# Design review: a minibinder against a Gfo/Idh/MocA family protein

The target is a Gfo/Idh/MocA family protein from Actinomycetes.

Target sequence: ERSVGLQARSTPAVRHVRDLVQGGRIGEVLGATVMGSGGRWGPTVDRAGRYLLDAANGATLLTIPFGHTLDGVSSALGELDRITATTATRRHEVTLVETGERIPMTAEDQIAVTGVLAGGAVASLHYRGGQSAGTGFRWEIHGTEGTVVVLGDSGHLQYGRVEVLLAEGDGPLATSEPPAAYAPADVEFGGPAYAVAQAYHALAEDLRDGGHRVPTFTDALHRHRTLDRIRTAAGD

Starting binder: SGEEAALLPEFEKVLRENMERDFSDNLFGKEPTEDEKEQLEKAFNMIVREFKEFTTEQKKEWISILKNR

This is the structural model for those sequences.
């Protein structure tokens, strides 16, 4: 089973983070912080994105970009537990760009979650709808022997440019490039075709060597259950 | 090898169906641009090249996975 919403763990950047953390490059993980965004749940919407605004459709900030990131984080750091969460819809109407019409939004556009990852690290994650003049995406992982920071233009990890930075010990943050082999050949970085290409490339690698780069049905079920726990904790 | 040779057309058919569906999902209802269509075709060709390097058993497994999606 494959879902666009769970492909973040297969990206070159997230695979590289997992290698760094699980390979011991930053020692024992103490905590992690995520700040992210989903541009489609901002002040404007086009016709193609209109269905995203209705929470009843189930395609929301929580289930799509936040869910992608949660799966990626979990693949590197373990599963989230002891969850406290708040969600809210702060923009109740948005502007349809094609007509100027005001369209209701019932989907959440603010998400704050805290909890403990399976390895004991304390985690906090905040996602917002809309564009940001500040941070599009930042994931910081603090360990006893170093720090990993992931920076991106948006909270849709599989689409945008993502940079992995590593600081070992007391050293400065410096770019840490994923192995070139993690990226699909021939397809221009970014965009919807690249997202498909990287997912199928990771699947090919799994078939070749018996690995677990792509999400399984069990992974997807676990993500769905954790997202449900977040909704429950938030009072949804 | 005749059995193995028949796997490629079967894979191409199911791959295209799956990739086009996933691609369309990533567009969220928008029509793809000509550049986006070109990139999808490049993605398709790249995956086909990887498929050709697999053993017969792996090829059958991949086809089965795509048919069950």
């Amino acid at each position: 089973e494959r879902s666009v919403g769970l492909q973040a763990r297969s990206t070159p950047a997230v695979r590289h983070v997992r290698d760094l953390v699980q390979g011991g490059r930053i020692g024992e993980v103490l905590g992690a912080t995520v700040m992210g965004s989903g541009g489609r749940w901002g002040p404007t919407v086009d016709r193609a994105g209109r269905y995203l605004l209705d929470a009843a459709n189930g395609a929301t900030l929580l289930t799509i970009p936040f869910g992608h990131t949660l799966d990626g984080v979990s693949s590197a750091l373990g599963e989230l537990d002891r969850i406290t969460a708040t969600t809210a819809t702060r923009r109740h109407e948005v502007t349809l760009v094609e007509t100027g019409e005001r369209i209701p939004m019932t989907a959440e556009d603010q998400i704050a979650v805290t909890g403990v990852l399976a390895g004991g690290a304390v985690a906090s994650l905040h996602y917002r709808g809309g564009q940001s003049a500040g941070t599009g995406f930042r994931w910081e992982i603090h360990g006893t022997e170093g720090t990993v920071v992931v920076l991106g233009d948006s909270g849709h990890l599989q689409y945008g440019r993502v940079e992995v930075l590593l600081a070992e010990g007391d050293g400065p943050l410096a770019t840490s490039e994923p192995p070139a082999a993690y990226a699909p050949a021939d397809v221009e970085f970014g965009g919807p075709a690249y997202a498909v290409a990287q997912a199928y490339h990771a699947l090919a690698e799994d078939l070749r060597d018996g690995g677990h780069r792509v999400p399984t049905f069990t992974d997807a079920l676990h993500r769905h259950r954790t997202l449900d726990r977040i909704r429950t904790a938030a009072g949804d | 090898s005749g059995e193995e040779a028949a796997l490629l057309p079967e894979f191409e058919k199911v791959l295209r169906e799956n990739m086009e569906r996933d691609f369309s999902d990533n567009l969220f209802g928008k029509e793809p641009t000509e550049d986006e269509k070109e990139q999808l075709e490049k993605a398709f060709n790249m995956i086909v090249r990887e498929f050709k390097e697999f053993t017969t058993e792996q090829k059958k497994e991949w086809i089965s996975i795509l048919k069950n999606r």

Every structure and binding outcome here is predicted, and none has been measured.

## Around target D186, P192 and Y200

Round 1 makes the replacement R49->K in the starting design, which serves as the template until a better predicted binder succeeds it. R49, on the binder's second helix, forms a salt bridge with target D186. Predicted binding is about the same, and the template keeps R49. The shorter lysine finds no lasting partner, while binder E50 gains a salt bridge with target R208. Either the D186 bridge contributes little or the new one makes up for it.

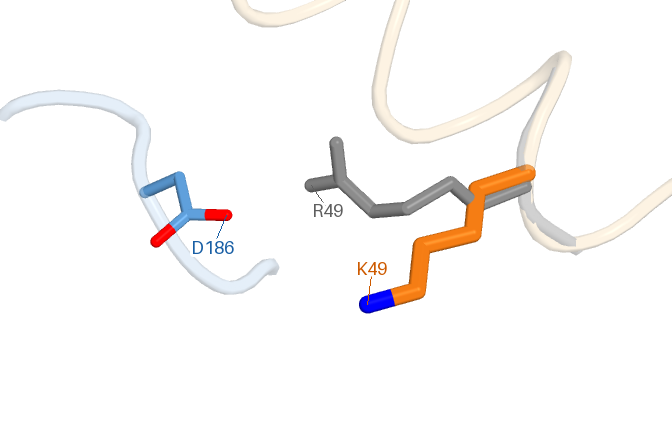
R49->K beside target D186, with the old side chain in gray, the new one in orange and the target in blue. Here and below, any dashes link polar atoms that lie close in one sampled model; a bond that most other predictions lack is treated as absent in the text.

Round 2 tries E36->D, shortening a second-helix residue that rests against target P192. The model sees no real difference, so E36 stays. Aspartate still reaches the proline, which suggests that the extra carbon is unnecessary, although binder N26 loses its hydrogen bond to the P192 backbone.

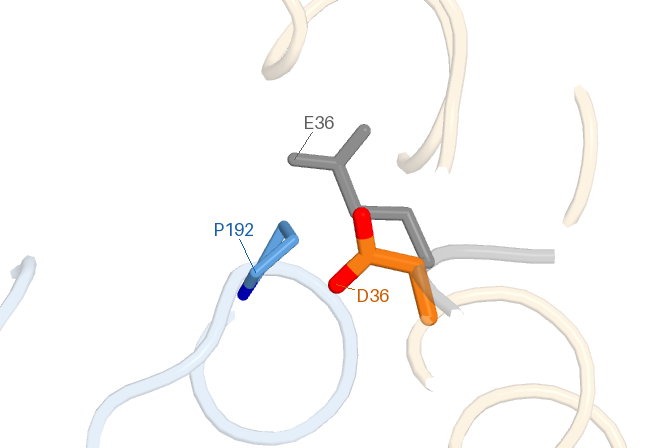
E36->D with target P192.

In round 3, L15->I alters a first-helix residue lying against target Y200. The result is neither a predicted gain nor a loss, and the template stands. Isoleucine meets the same ring, and probably offers it much the same hydrophobic surface.

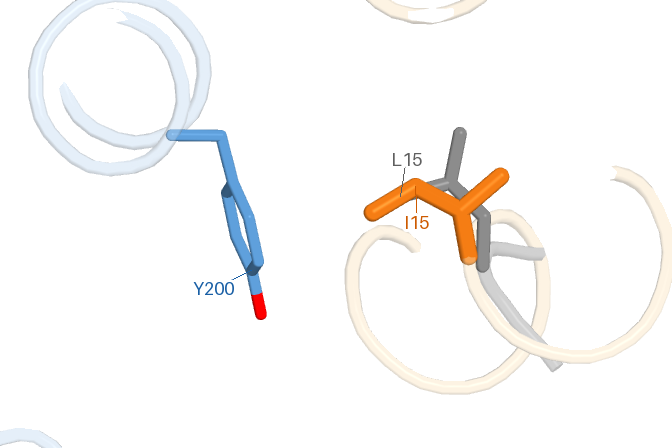
L15->I next to target Y200.

Round 4 combines L15->P/L27->I on the first helix, where the leucines contact target Y200 and P192, respectively. By the model, the variant is about as likely to bind, and neither replacement is kept. I27 preserves its contact, whereas P15 has no steady one, and binder A43 loses its packing with target A197. Meanwhile binder L66 settles against target Y200 and binder F28 against target R40, which may compensate. Proline usually disturbs a helix, but no net cost appears in this pair.

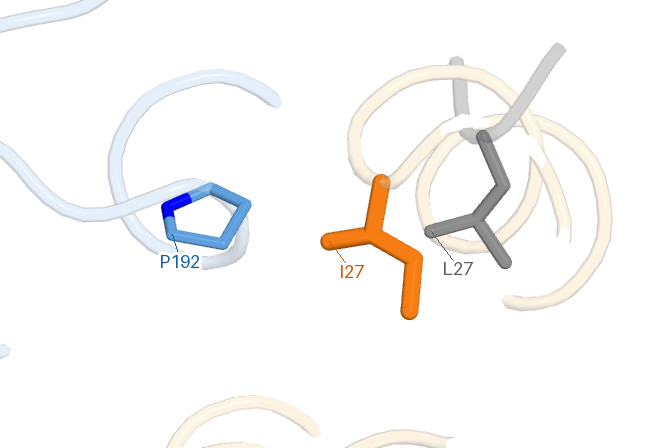
L27->I with target P192.

Round 5 introduces L66->V on the third helix, where the leucine only grazes target Y200. Predicted binding holds level, and L66 remains. Valine is similarly marginal to the ring, a likely reason that the size change matters little. Elsewhere, binder E61 gains a salt bridge with target R2, while binder N26 loses its hydrogen bond to target Y159 and binder A43 its packing with target A197.

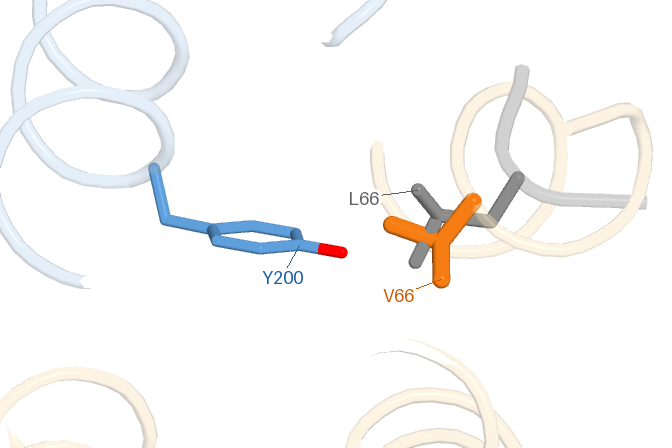
L66->V near target Y200.

## The target loop at E188 and the helix at L207

Round 6 makes Q39->F on the second helix. The glutamine lies against target E188 and hydrogen-bonds to its backbone. This is a large predicted loss, and the replacement is dropped. The model cannot place the binder with confidence, so there are no new contacts to interpret. Phenylalanine cannot supply the hydrogen bond and may be too bulky beside this loop, but both explanations are inferences from chemistry.

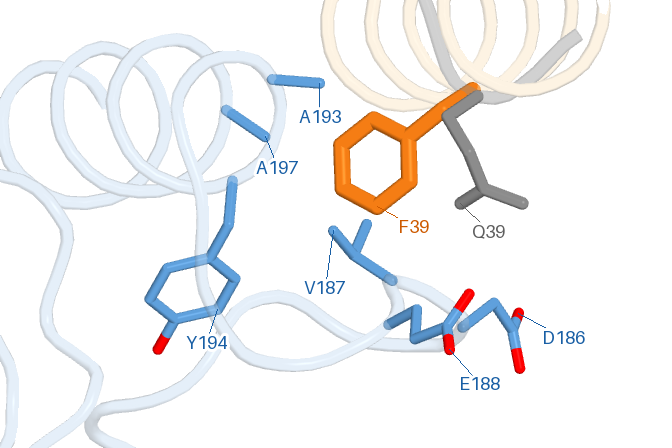
Q39->F among target D186, V187, E188, A193, Y194 and A197.

Round 7 reverses a third-helix charge with E61->K, at a position touching target L207. The variant is an equally good predicted binder, or nearly so, and E61 is retained. Lysine keeps the contact, presumably because the leucine meets the hydrocarbon stem that both side chains have.

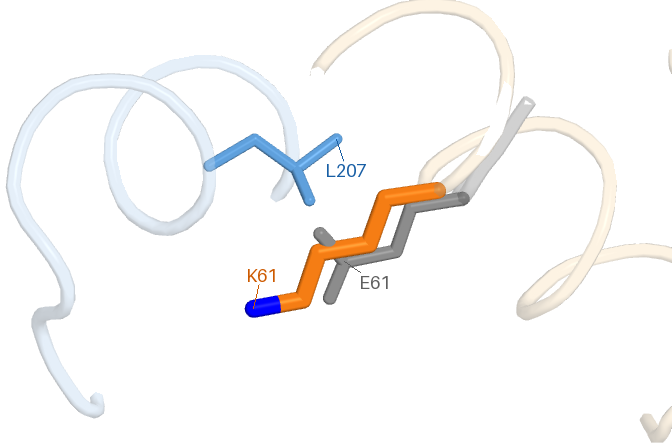
E61->K beside target L207.

Round 8 pairs Q39->V/R69->D. Q39 holds the backbone of target E188, while R69, the binder's last residue, hydrogen-bonds to target Y200 and sits near the like charge of target R2. The pair makes a far poorer predicted binder and is discarded. V39 contacts target A193 instead of E188, and D69 only skims target R2, S3, V4 and Y200. Binder E36 comes away from target P192 and binder M46 from target A185 and A197, while binder F28 reaches target L52 and I64. Loss of the glutamine's hydrogen bond would fit round 6 too, but a share for D69 cannot be excluded.

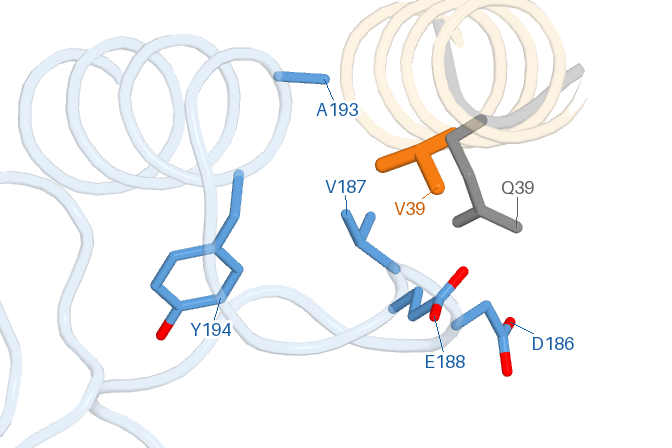
Q39->V with target D186, V187, E188, A193 and Y194.

## Along the target helix from A193 to R208, and the adjoining loop

Round 9 makes E50->W on the second helix, where glutamate touches target H201 and hydrogen-bonds to it. The outcome is a predicted gain, and this variant becomes the template. Tryptophan spreads across target Y200, H201 and A204. Binder L66 also closes on Y200, and binder M46 trades target A185 for D186. The broad ring probably buries enough of the helix face to outweigh the lost H201 hydrogen bond, along with the loss of binder N26's bond to target Y159 and binder A43's packing with target A197.

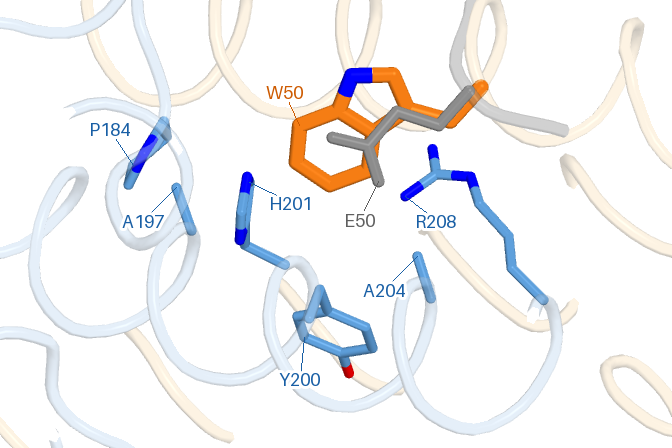
E50->W amid target P184, A197, Y200, H201, A204 and R208.

Round 10 tests A43->I/Q58->E. On the second helix, A43 lightly brushes target V187, A193 and A197; on the third, Q58 hydrogen-bonds to the backbone of target L207. By the model, this design is far less likely to bind, so the template is unchanged. I43 presses against the residues that alanine brushed, and E58 loses the backbone bond. Binder Q39 also loses its bond to target E188, and binder D22 and E36 part from target V196 and P192, although binder F28 and M46 find new contacts. Isoleucine may wedge the helix out of position, but the pair does not separate that effect from the change at 58.

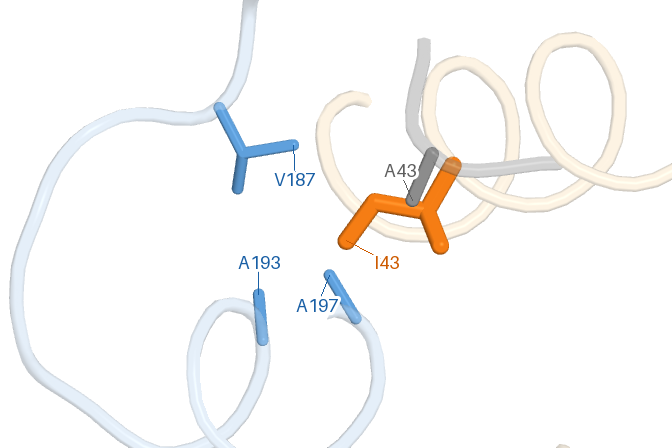
A43->I facing target V187, A193 and A197.

In round 11, K42->N replaces a second-helix lysine in glancing contact with target D186 and V187. A predicted loss follows, and K42 stays. Asparagine only grazes D186, and binder M46 gains contact with V187. These small shifts do not explain the result, though the lysine's positive charge may suit this acidic loop even without a salt bridge.

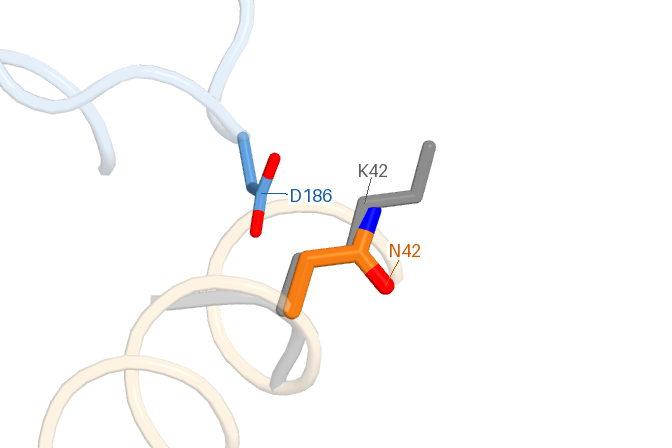
K42->N near target D186.

Round 12 brings D22->E/W62->F. First-helix D22 touches target V196 and hydrogen-bonds to target Y200, while third-helix W62 covers target L203, A204 and L207. Together they give a better predicted binder, and both join W50 in the template. E22 keeps the aspartate's interactions and also lies against Y200, and F62 exchanges A204 for Y200. Binder E61 gains a salt bridge with target R2 and binder I65 meets target V4, while binder R69 gives up its hydrogen bond to Y200. Closer enclosure of that tyrosine is a plausible cause, with neither replacement separately credited.

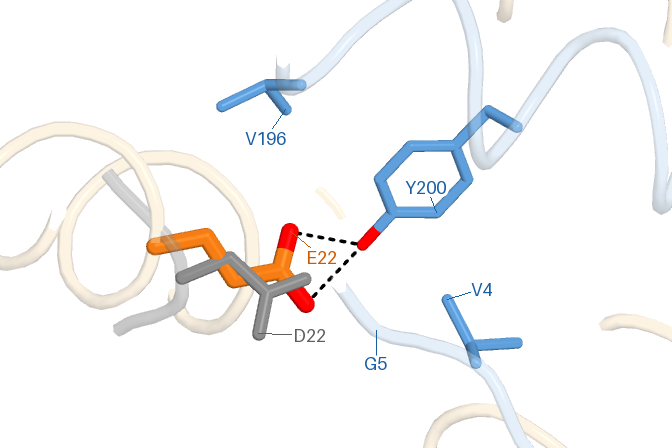
D22->E with target V4, G5, V196 and Y200.

## Backbone contacts at target L207 and E188

Round 13 makes Q58->E alone, replacing the glutamine bonded to the backbone of target L207. The model rates it less likely to bind, and it is not carried forward. E58 has only faint contact with target L207 and R208. The likely reason is that an amide can donate a hydrogen bond to a backbone carbonyl, whereas a charged carboxylate cannot. The loss is smaller than in round 10, which suggests that I43 added harm there, although the templates differ.

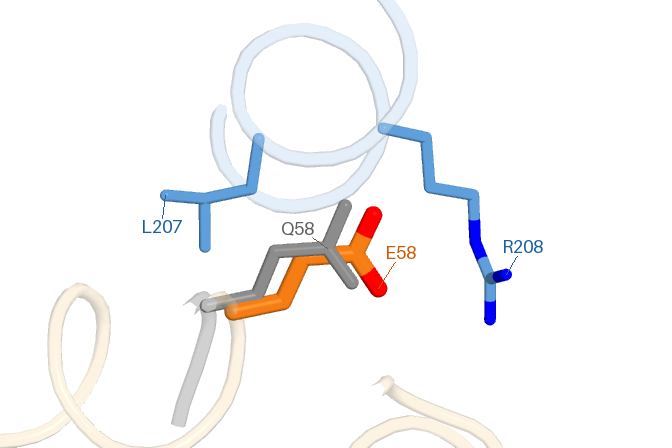
Q58->E beside target L207 and R208.

Round 14 tries Q39->M, putting a flexible side chain of similar size in place of the glutamine bonded to target E188. The predicted loss is large, and Q39 remains. Methionine touches target V187 and E188 without the hydrogen bond. Binder E22, F28 and E36 lose their packing with target V196, Y159 and P192, respectively, and binder K30 approaches the like charge of target R40. Aromatic, branched and flexible side chains at 39 have now all accompanied large losses, which points to the missing amide more than to shape.

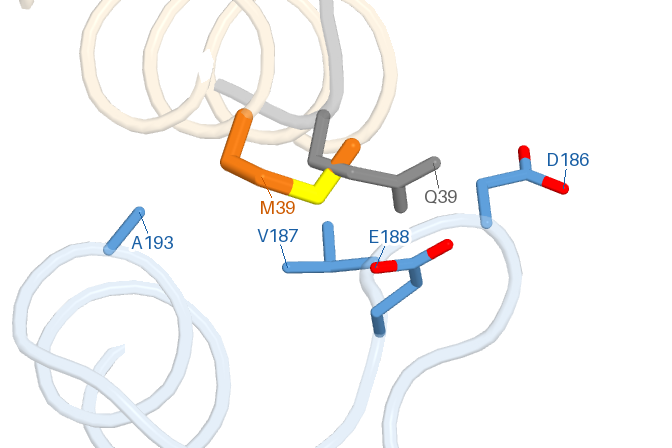
Q39->M with target D186, V187, E188 and A193.

## The patch around target Y159 and P192

Round 15 combines N26->D/W50->E. First-helix N26 sits against target Y159 and P192, and W50 spans target Y200, H201 and A204. This is a poorer predicted binder, and the template stands. E50 restores the H201 hydrogen bond and touches A204, but no longer covers Y200. D26 makes only slight contact with its surroundings, and binder E22, F28 and E36 again leave target V196, Y159 and P192. Undoing round 9 probably contributes, and a charge at 26 may suit this largely nonpolar patch badly, but the two are not separated.

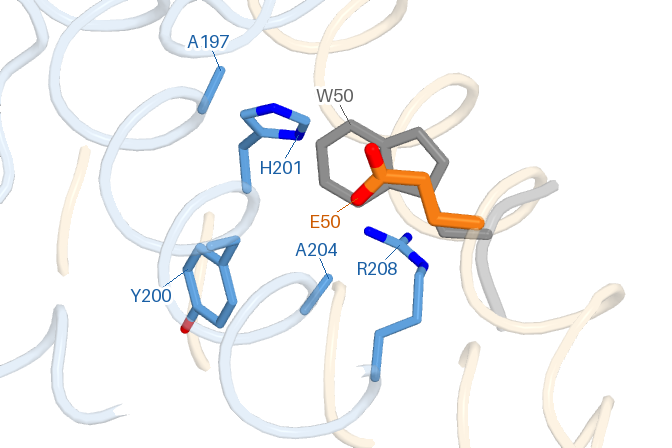
W50->E among target A197, Y200, H201, A204 and R208.

Round 16 makes N26->A, trimming the same neighbor of target Y159 and P192. By the model, the variant is more likely to bind, and it becomes the template. Alanine retains both contacts, and binder F28 gains one with target H156. Since the asparagine was no longer hydrogen-bonding to the target, a methyl group may fill the site without the cost of burying an amide. Alanine also tends to stabilize helices.

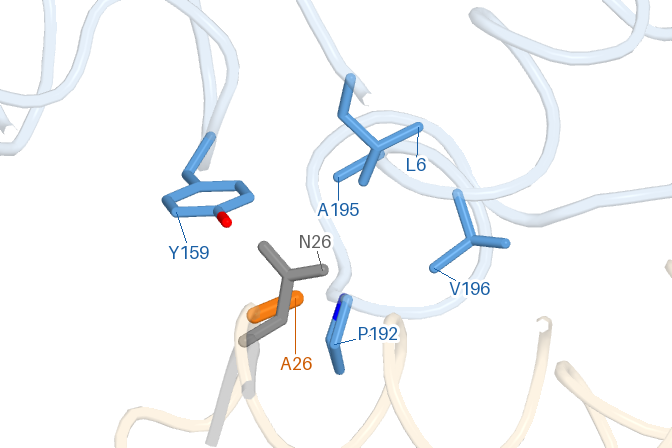
N26->A with target L6, Y159, P192, A195 and V196.

## The whole interface

The best design overall carries D22->E/N26->A/E50->W/W62->F. It represents a large predicted gain over the start, and its interface is modelled with confidence.

Final binder: SGEEAALLPEFEKVLRENMEREFSDALFGKEPTEDEKEQLEKAFNMIVRWFKEFTTEQKKEFISILKNR

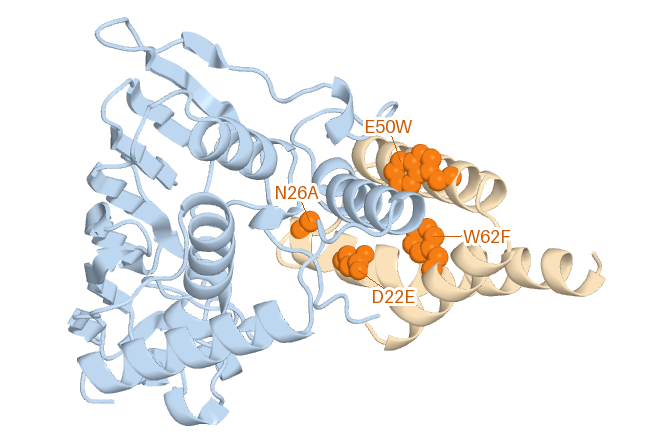
The final complex, with the target in pale blue, the binder in pale orange and the side chains that differ from the start as orange spheres.

The predictions favor broad, mostly hydrophobic coverage of the target helix around Y200. Binder L15, M19, I47 and L66 surround that tyrosine, and a large aromatic at 50 extends the cover to target H201 and A204. Binder E22 and F62 are favored as a pair. Near target Y159 and P192, the model prefers a small nonpolar residue at binder position 26, alongside F23, L27 and F28.

The predictions also favor glutamines at binder positions 39 and 58, bonded to the target backbone at E188 and L207, and lysine over asparagine at 42. Positions 15, 27, 36, 49, 61 and 66 tolerate the replacements tried but gain nothing from them. The choices to avoid, by the model, are a hydrophobic residue at 39 and an acid at 58. Extra bulk at 43 and aspartate at 26 or 69 also deserve caution, though each appears only in a paired replacement.